The target is a HEAT repeat domain-containing protein from Halobacteria.

Target sequence: MSTPFQTAVKSAVHHTTRREAIERLAERDEHRHLALLVQMGGLRGEFRRQALECLNDRNANAELEELAEDTTLEPSLQRRATDLV

Starting minibinder sequence: SLREWVEALYEILVLMIKYGGFTPQRVLNFANANVNLMVKKAKPSEFEEIVSLFEEIIEAGKKEPELDKKERKVLVEVLKKALKHLKKEIKEKQ

A model of the two together, with the target as the first chain:
Amino acid sequence: MSTPFQTAVKSAVHHTTRREAIERLAERDEHRHLALLVQMGGLRGEFRRQALECLNDRNANAELEELAEDTTLEPSLQRRATDLV
Amino acid sequence: SLREWVEALYEILVLMIKYGGFTPQRVLNFANANVNLMVKKAKPSEFEEIVSLFEEIIEAGKKEPELDKKERKVLVEVLKKALKHLKKEIKEKQ
Repeated sequence: MSTPFQTAVKSAVHHTTRREAIERLAERDEHRHLALLVQMGGLRGEFRRQALECLNDRNANAELEELAEDTTLEPSLQRRATDLV
Repeated sequence: SLREWVEALYEILVLMIKYGGFTPQRVLNFANANVNLMVKKAKPSEFEEIVSLFEEIIEAGKKEPELDKKERKVLVEVLKKALKHLKKEIKEKQ
């Protein structure tokens, strides 16, 4: 289990530490993990948006297409995923 | 790959149960949303692979070292319901 992924999901993590963990996932091209974070309703919107932008920055088009089709995703996130595809 | 997706899903479900403070219903809803996407994207020839992968993680969940006995029960119940949902979605697509 990835340490950055665990840090990104934990409920009691300082926001700077969480942002750094998501950046670490992006640097490692952990696209599937980032996509799951975008889907995670308990995660604050800023981190879900960060994960989404990381997918775009890393050219994770397959994951972006999947998120654009996720009808359970918050509308603004789904719309952004659609625009990024 | 579908294996990578199912394995990553398993990882986040464990973390949601252990650290996230999510109700079992919220964990199940998350799992089902991912099942829906997997079935939508998979080729029909891959459907049996997804079922087999969910059967694998159900067995893994019964002995997950990061969870205690009560948490393992929650995980296994969520995964079994997600597998039932998966089979329903596959049938409806065929």

All structures and binding effects here are computed rather than measured, and may be mistaken.

## Trial 1

Problem: Does Phe30→Ile/Glu55→Asp/Glu66→Leu make the binder less effective at binding the target?

Solution: No, it is predicted to be far more effective, and becomes the working design. On helix 2, Ile30 meets target Leu36, Gln39 and Met40, as phenylalanine did. Position 55, on helix 3, stays out of the interface, while loop residue Leu66 grazes target Met1. Binder Met16 now reaches target Met40, and binder Arg26 reaches target Gly41 and Gly42. A smaller residue at 30 may let these neighbours settle closer, but the three mutations cannot be credited separately.

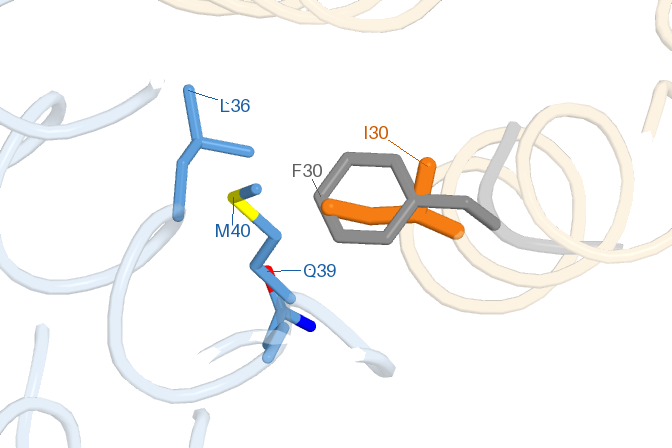
Phe30→Ile beside target Leu36, Gln39 and Met40, with the old side chain gray, the new one orange and target residues blue. These views use one predicted model apiece and draw its polar contacts as dashes; the text counts only contacts that most of the models share.

## Trial 2

Problem: Can you tell whether Ile30→Leu damages the interface?

Solution: It is predicted to benefit binding, and is carried forward. Leu30 keeps target Gln39 and Met40 but gives up Leu36, and binder Leu37 parts from target Glu69. These losses do not explain the gain. Leucine may simply suit helix 2 better than isoleucine, which branches close to the backbone.

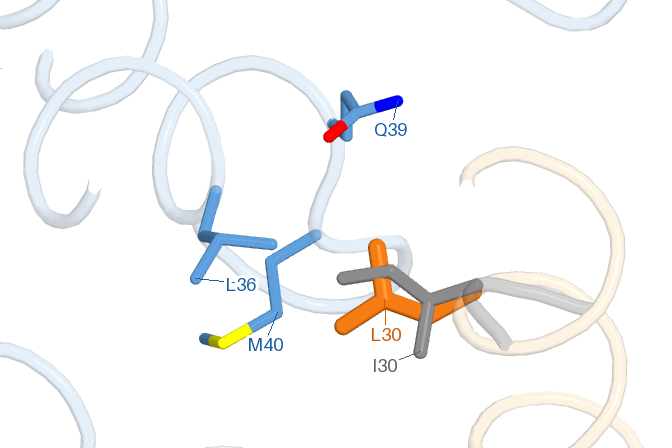
Ile30→Leu with target Leu36, Gln39 and Met40.

## Trial 3

Problem: What is the predicted effect of Asn34→Asp on binding?

Solution: Negative, and strongly so. On helix 2, Asn34 hydrogen-bonds to target Gln39. Asp34 instead forms a salt bridge with target Arg32, and the binder sits in a different pose. Aspartate has much the same shape but lacks the amide's hydrogen-bond donor, so the link to Gln39 may help hold the original arrangement. Asn34 stays.

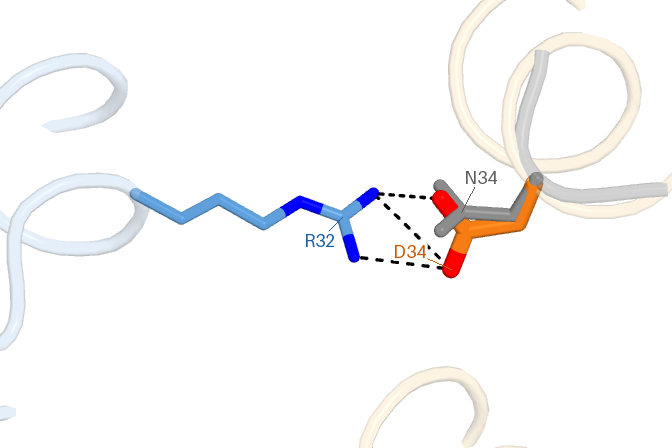
Asn34→Asp near target Arg32, with the old binder laid onto the new pose.

## Trial 4

Problem: Would one expect the Lys41→Arg variant to bind less well than the working design?

Solution: No, comparable binding is expected. Lys41, on helix 2, forms a salt bridge with target Glu66 near the like-charged Arg32. Arginine still rests on that glutamate but pairs with target Glu65 and Glu69. Binder Leu37 gains target Glu69, while binder Glu11 and Leu15 lose target Met1. Either positive side chain seems to suit this acidic patch, and Lys41 is kept.

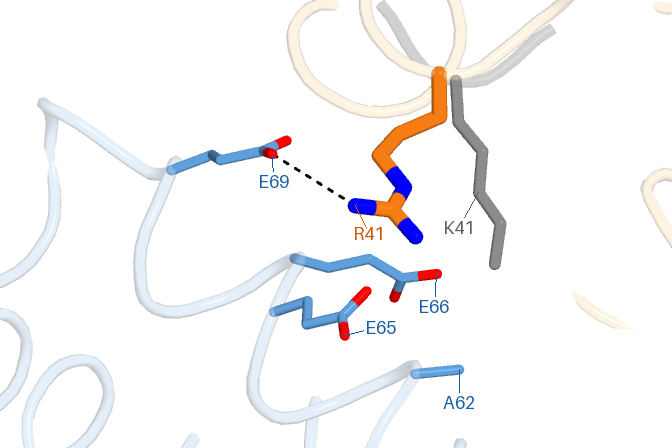
Lys41→Arg with target Ala62, Glu65, Glu66 and Glu69.

## Trial 5

Problem: What does Asn36→Thr do to affinity for the target?

Solution: It leaves predicted affinity about the same. Asn36, on helix 2, only brushes target Thr72, and threonine makes no lasting contact, so the position probably contributes little. Binder Lys41 shifts its salt bridge from target Glu66 to Glu69, which binder Leu37 also reaches. The mutation is not adopted.

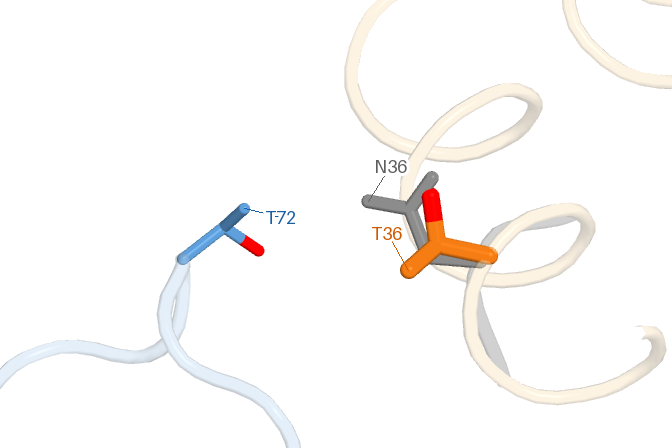
Asn36→Thr near target Thr72.

## Trial 6

Problem: Does Glu11→Val/Gly20→Gln/Ala33→Arg reduce the binder's affinity?

Solution: Yes, predicted affinity falls sharply, and none is kept. On helix 1, Val11 retains target Phe5 but loses glutamate's contact with Met1 and hydrogen bond to His33. Gln20 loses glycine's backbone hydrogen bond to target Ser11, and binder Leu15 leaves target Met1 and Phe5. On helix 2, where alanine made only glancing contact, Arg33 hydrogen-bonds to target Thr72 and the Gln39 backbone and leans on Asp70. The losses along helix 1 may outweigh these additions, though no single mutation can be blamed.

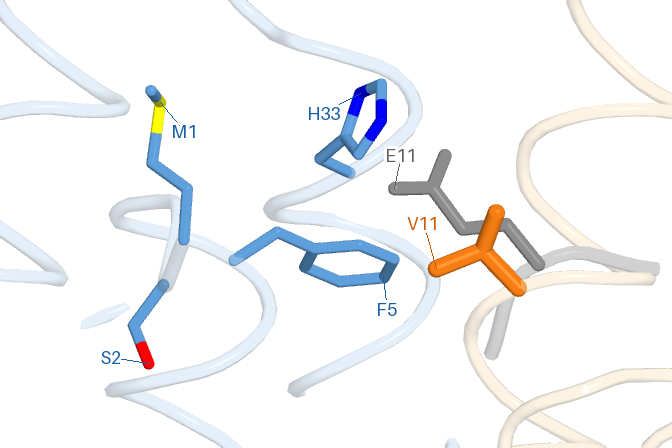
Glu11→Val with target Met1, Ser2, Phe5 and His33.

## Trial 7

Problem: Does Lys40→Arg render the binder less effective?

Solution: No, it is modelled as about equally effective. Both side chains lie against target Glu69 from helix 2, though only lysine hydrogen-bonds to its backbone. Binder Glu11 and Leu15 also lose target Met1. These interactions appear dispensable, and Lys40 remains.

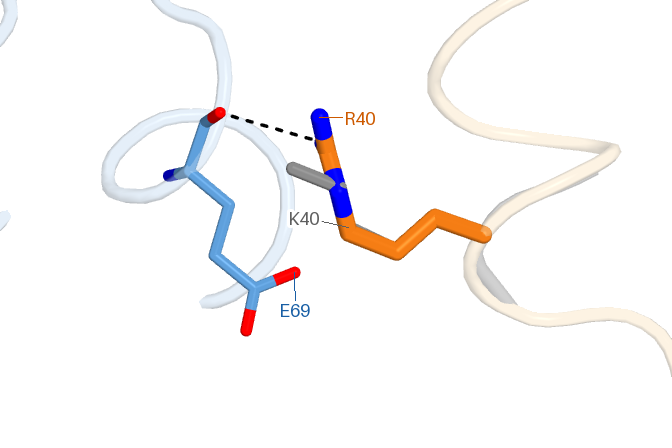
Lys40→Arg beside target Glu69.

## Trial 8

Problem: Can you say whether Leu9→Val/Ile12→Met/Leu15→Met harms the interface?

Solution: Binding is predicted to suffer, so these helix 1 mutations are set aside. Position 9 skims target Leu36 either way. Met12 keeps isoleucine's contacts with target Phe5, Val9, Leu36 and Met40 and adds target Leu37. Met15 holds target Gln6 and Val9 but loses Met1 and Phe5. A longer residue at 12 might prop the helix away from the target, although this trial does not isolate it.

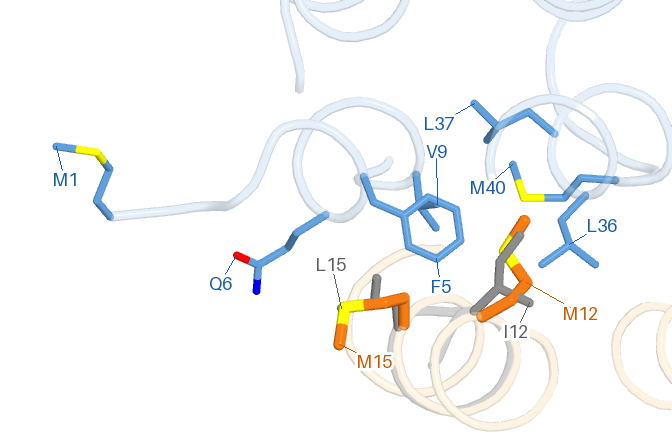
Ile12→Met/Leu15→Met with target Met1, Phe5, Gln6, Val9, Leu36, Leu37 and Met40.

## Trial 9

Problem: How is Phe22→Glu/Leu37→Pro/Lys40→Gly predicted to affect binding?

Solution: Negatively. Loop residue Phe22 covers target Met40 and Gly42, whereas Glu22 meets only Met40, a poor partner for a charge. Binder Leu37 lies on target Glu66 and Asp70, but proline scarcely reaches the former, and Gly40 loses target Glu69. Proline and glycine may also destabilize helix 2. Any of these could contribute, and the working design is unchanged.

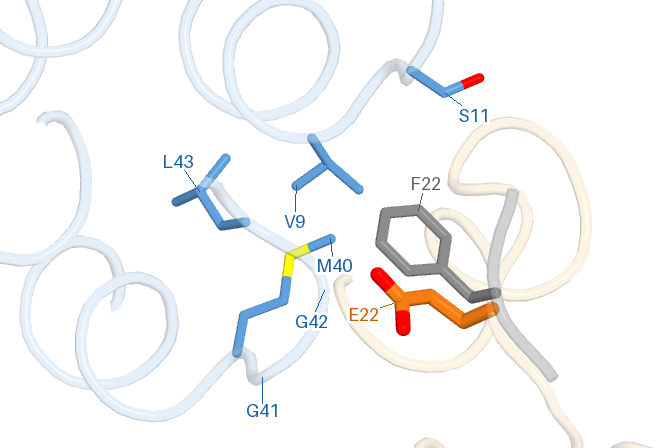
Phe22→Glu with target Val9, Ser11, Met40, Gly41, Gly42 and Leu43.

## Trial 10

Problem: Is the Trp5→Gln/Ala33→Tyr/Asn34→His variant expected to bind less well than the working design?

Solution: Yes, it is predicted to bind far less well, and is dropped. In the working design, Trp5 on helix 1 lies against target Arg32 and Glu66, Ala33 sits close to target Gln39, Asp70 and Thr72, and Asn34 bonds to that Gln39. The variant cannot be placed reliably, so its contacts are unknown. Losing Asn34 is a plausible cause, given trial 3, as is crowding by tyrosine.

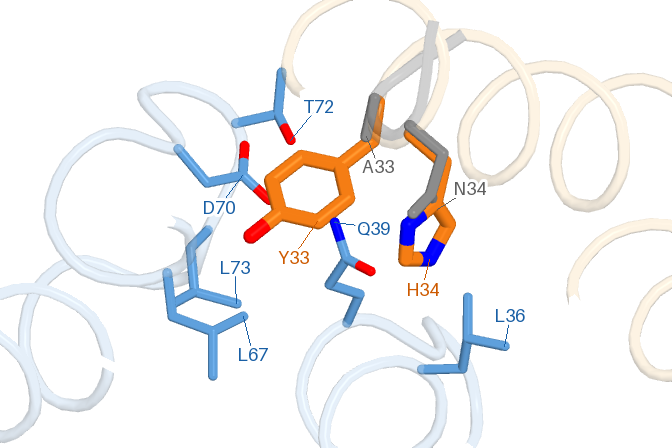
Ala33→Tyr/Asn34→His laid onto the earlier design's pose, near target Leu36, Gln39, Asp70 and Thr72.

## Trial 11

Problem: What does Leu9→Glu/Leu15→Phe/Phe22→Ile do to affinity?

Solution: It greatly lowers predicted affinity, and is not kept. Beforehand, binder Leu9 grazes target Leu36, Leu15 fits against target Met1, Phe5, Gln6 and Val9, and Phe22 covers target Met40 and Gly42. No dependable binding arrangement emerges afterwards. A new charge and two reshaped side chains may disturb this largely nonpolar fit, but there are no contacts to confirm it.

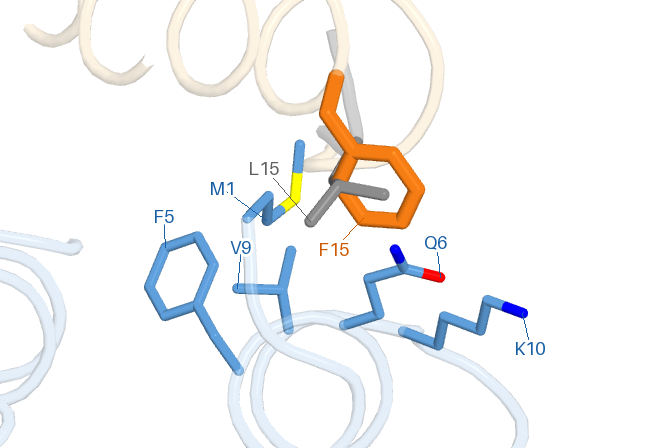
Leu15→Phe with target Met1, Phe5, Gln6, Val9 and Lys10.

## Trial 12

Problem: Does Ile12→Ala reduce affinity for the target?

Solution: No, it raises predicted affinity and joins the working design. From helix 1, Ile12 touches target Phe5, Val9, Leu36 and Met40, while alanine reaches only Phe5. However, binder Ala8 gains target Arg32 and binder Leu30 gains target Leu36, although binder Lys40 no longer rests against target Glu69. A small, helix-friendly residue may let the surrounding surfaces fit together better.

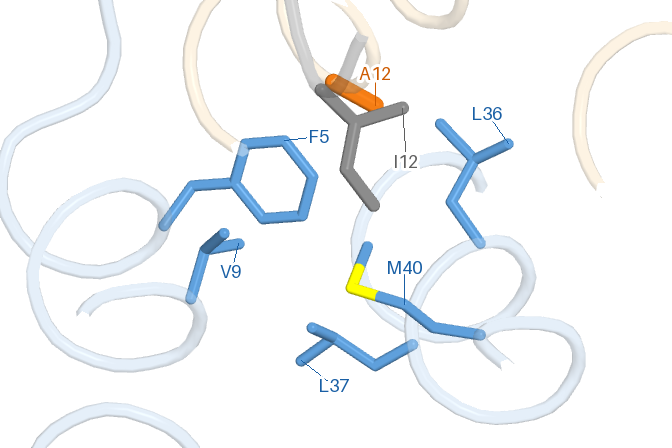
Ile12→Ala with target Phe5, Val9, Leu36, Leu37 and Met40.

## Trial 13

Problem: Does Tyr19→Asp/Val35→Ile/Lys40→Asn make the binder less effective?

Solution: No, it is predicted to be about as effective. Tyr19, on helix 1, lies against target Gln6 and Lys10 and bonds to Ser11 through its backbone. Asp19 loses Gln6 but keeps Lys10 and still hydrogen-bonds with Ser11. On helix 2, position 35 stays clear of the target, and Asn40 offers its own hydrogen bond to target Glu69. The new polar contacts seem to stand in for the old. None of the three is adopted.

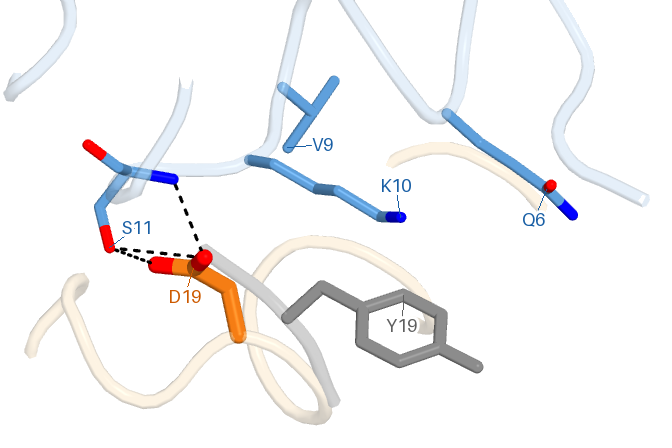
Tyr19→Asp with target Gln6, Val9, Lys10 and Ser11.

## Trial 14

Problem: Can you tell whether Glu11→Gln damages the interface?

Solution: Binding is predicted to hold. Glutamine preserves the packing against target Met1 and Phe5 and the hydrogen bond to His33, losing only the bond to the Ser2 backbone. Length and hydrogen bonding may matter more than charge at this helix 1 position. Glu11 stays.

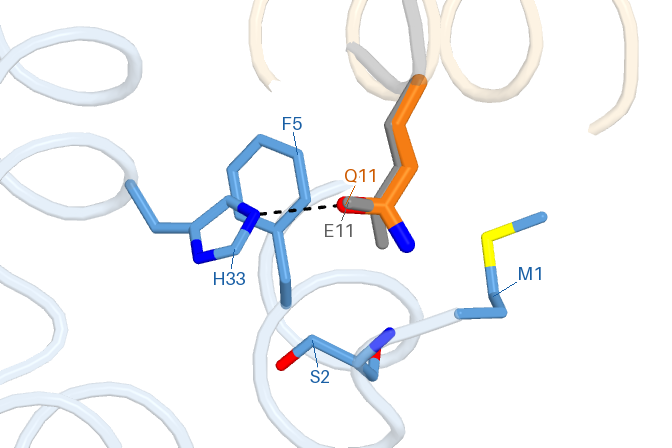
Glu11→Gln with target Met1, Ser2, Phe5 and His33.

## Trial 15

Problem: What is the computed effect of Asn34→Pro on binding?

Solution: Negative, by a wide margin. Proline touches target Leu36 and Gln39 but cannot make asparagine's hydrogen bond to the latter. Binder Arg26 also loses target Gly41 and Gly42, and binder Tyr19 loses its backbone-to-backbone bond with target Ser11. These distant changes suggest that proline distorts helix 2 as well as removing an anchor. Asn34 is retained.

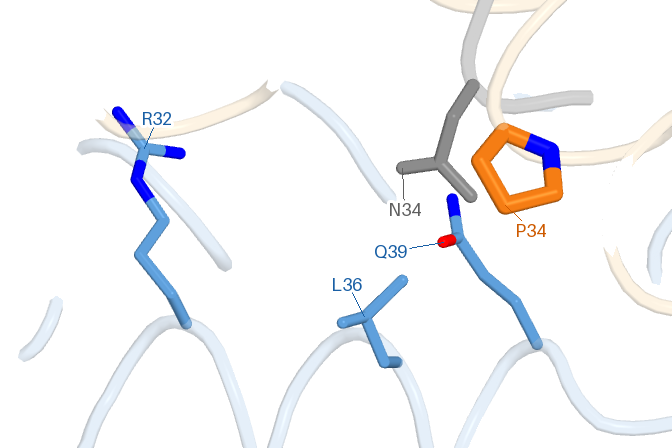
Asn34→Pro with target Arg32, Leu36 and Gln39.

## Trial 16

Problem: Would one expect the Trp5→Glu variant to bind less well than the working design?

Solution: No, similar binding is expected. Tryptophan spans target Arg32 and Glu66. Glutamate forms a salt bridge with the arginine but brings its charge near that of target Glu66, and further along helix 1, contacts with target Met1 and Ser2 are lost. The gains and costs may roughly cancel, and Trp5 remains.

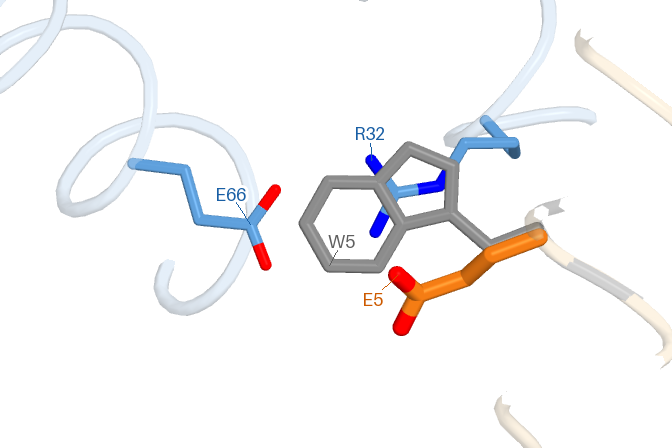
Trp5→Glu beside target Arg32 and Glu66.

## Trial 17

Problem: What does Trp5→Leu/Arg26→Glu/Leu30→Phe do to affinity?

Solution: It lowers predicted affinity, so the working design stands. Leu5 keeps target Arg32 but loses target Glu66. Glu26 only skims target Gly42, where arginine covered both Gly41 and Gly42. Phe30 meets the same target residues as leucine, yet binder Asn34 loses its bond to target Gln39. New contacts with target Thr72 and Glu69 apparently do not compensate. The bulkier ring may displace helix 2, which fits trial 1, but neither trial isolates it.

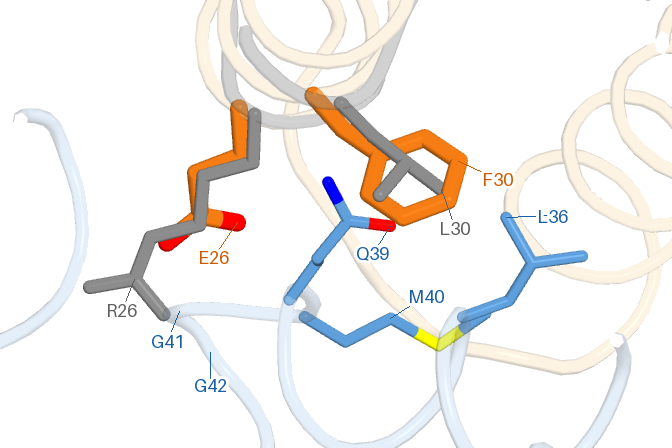
Arg26→Glu/Leu30→Phe with target Leu36, Gln39, Met40, Gly41 and Gly42.

## Trial 18

Problem: Does Ala8→Arg reduce the binder's affinity?

Solution: No, predicted affinity stays about where it is. Ala8, on helix 1, touches target Arg32, and arginine extends that contact to His33. Any benefit may be offset by bringing two positive side chains together. Ala8 is kept.

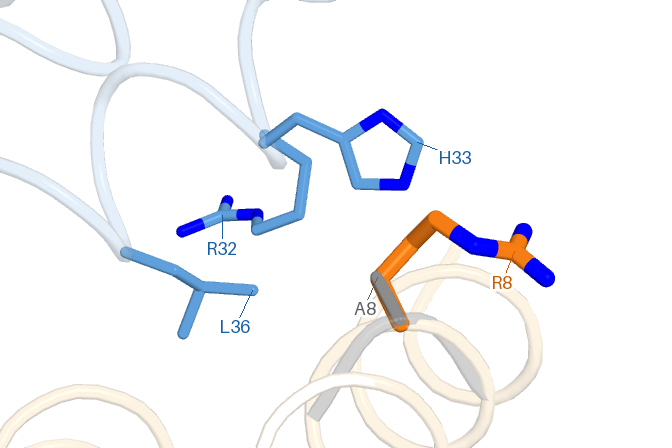
Ala8→Arg with target Arg32, His33 and Leu36.

## What the predictions favor

The best design overall comes from trial 12. It carries Ile12→Ala/Phe30→Leu/Glu55→Asp/Glu66→Leu, has a confidently modelled interface, and is predicted to bind far better than the start.

Final sequence: SLREWVEALYEALVLMIKYGGFTPQRVLNLANANVNLMVKKAKPSEFEEIVSLFDEIIEAGKKEPLLDKKERKVLVEVLKKALKHLKKEIKEKQ

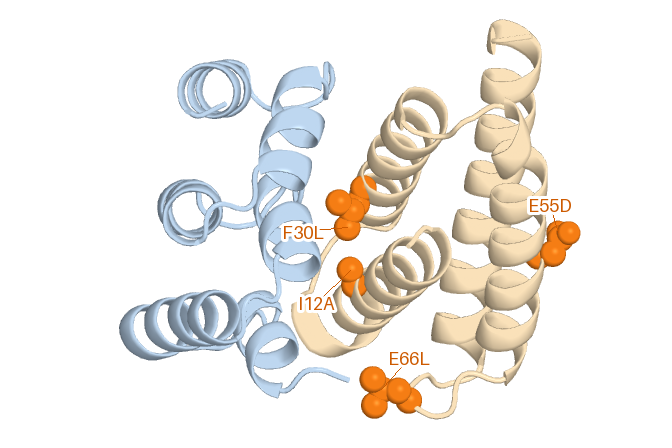
The final complex, with the target pale blue, the binder pale orange and side chains that differ from the start as orange spheres.

The clearest preferences come from single mutations. The predictions favor a small alanine at binder position 12, facing target Phe5; leucine at 30, against target Leu36, Gln39 and Met40; and asparagine at 34, hydrogen-bonded to target Gln39.

Combined mutations suggest, less firmly, keeping binder Leu15 against target Phe5 and Val9, Phe22 and Arg26 over the target's Met40 to Gly42 loop, and Leu37 against target Glu66 and Asp70. At binder position 11, either glutamate or glutamine can hydrogen-bond to target His33. There is more freedom elsewhere: predicted binding holds with glutamate at 5, arginine at 8, aspartate at 19, threonine at 36, arginine or asparagine at 40, and arginine at 41.

The predictions argue against aspartate or proline at 34 and, more tentatively, against bulk at 12 or 33, an aromatic ring at 15 or 30, valine at 11, and helix-breaking residues elsewhere in helix 2. On this target, a close overall fit appears to matter more than how much any one side chain touches.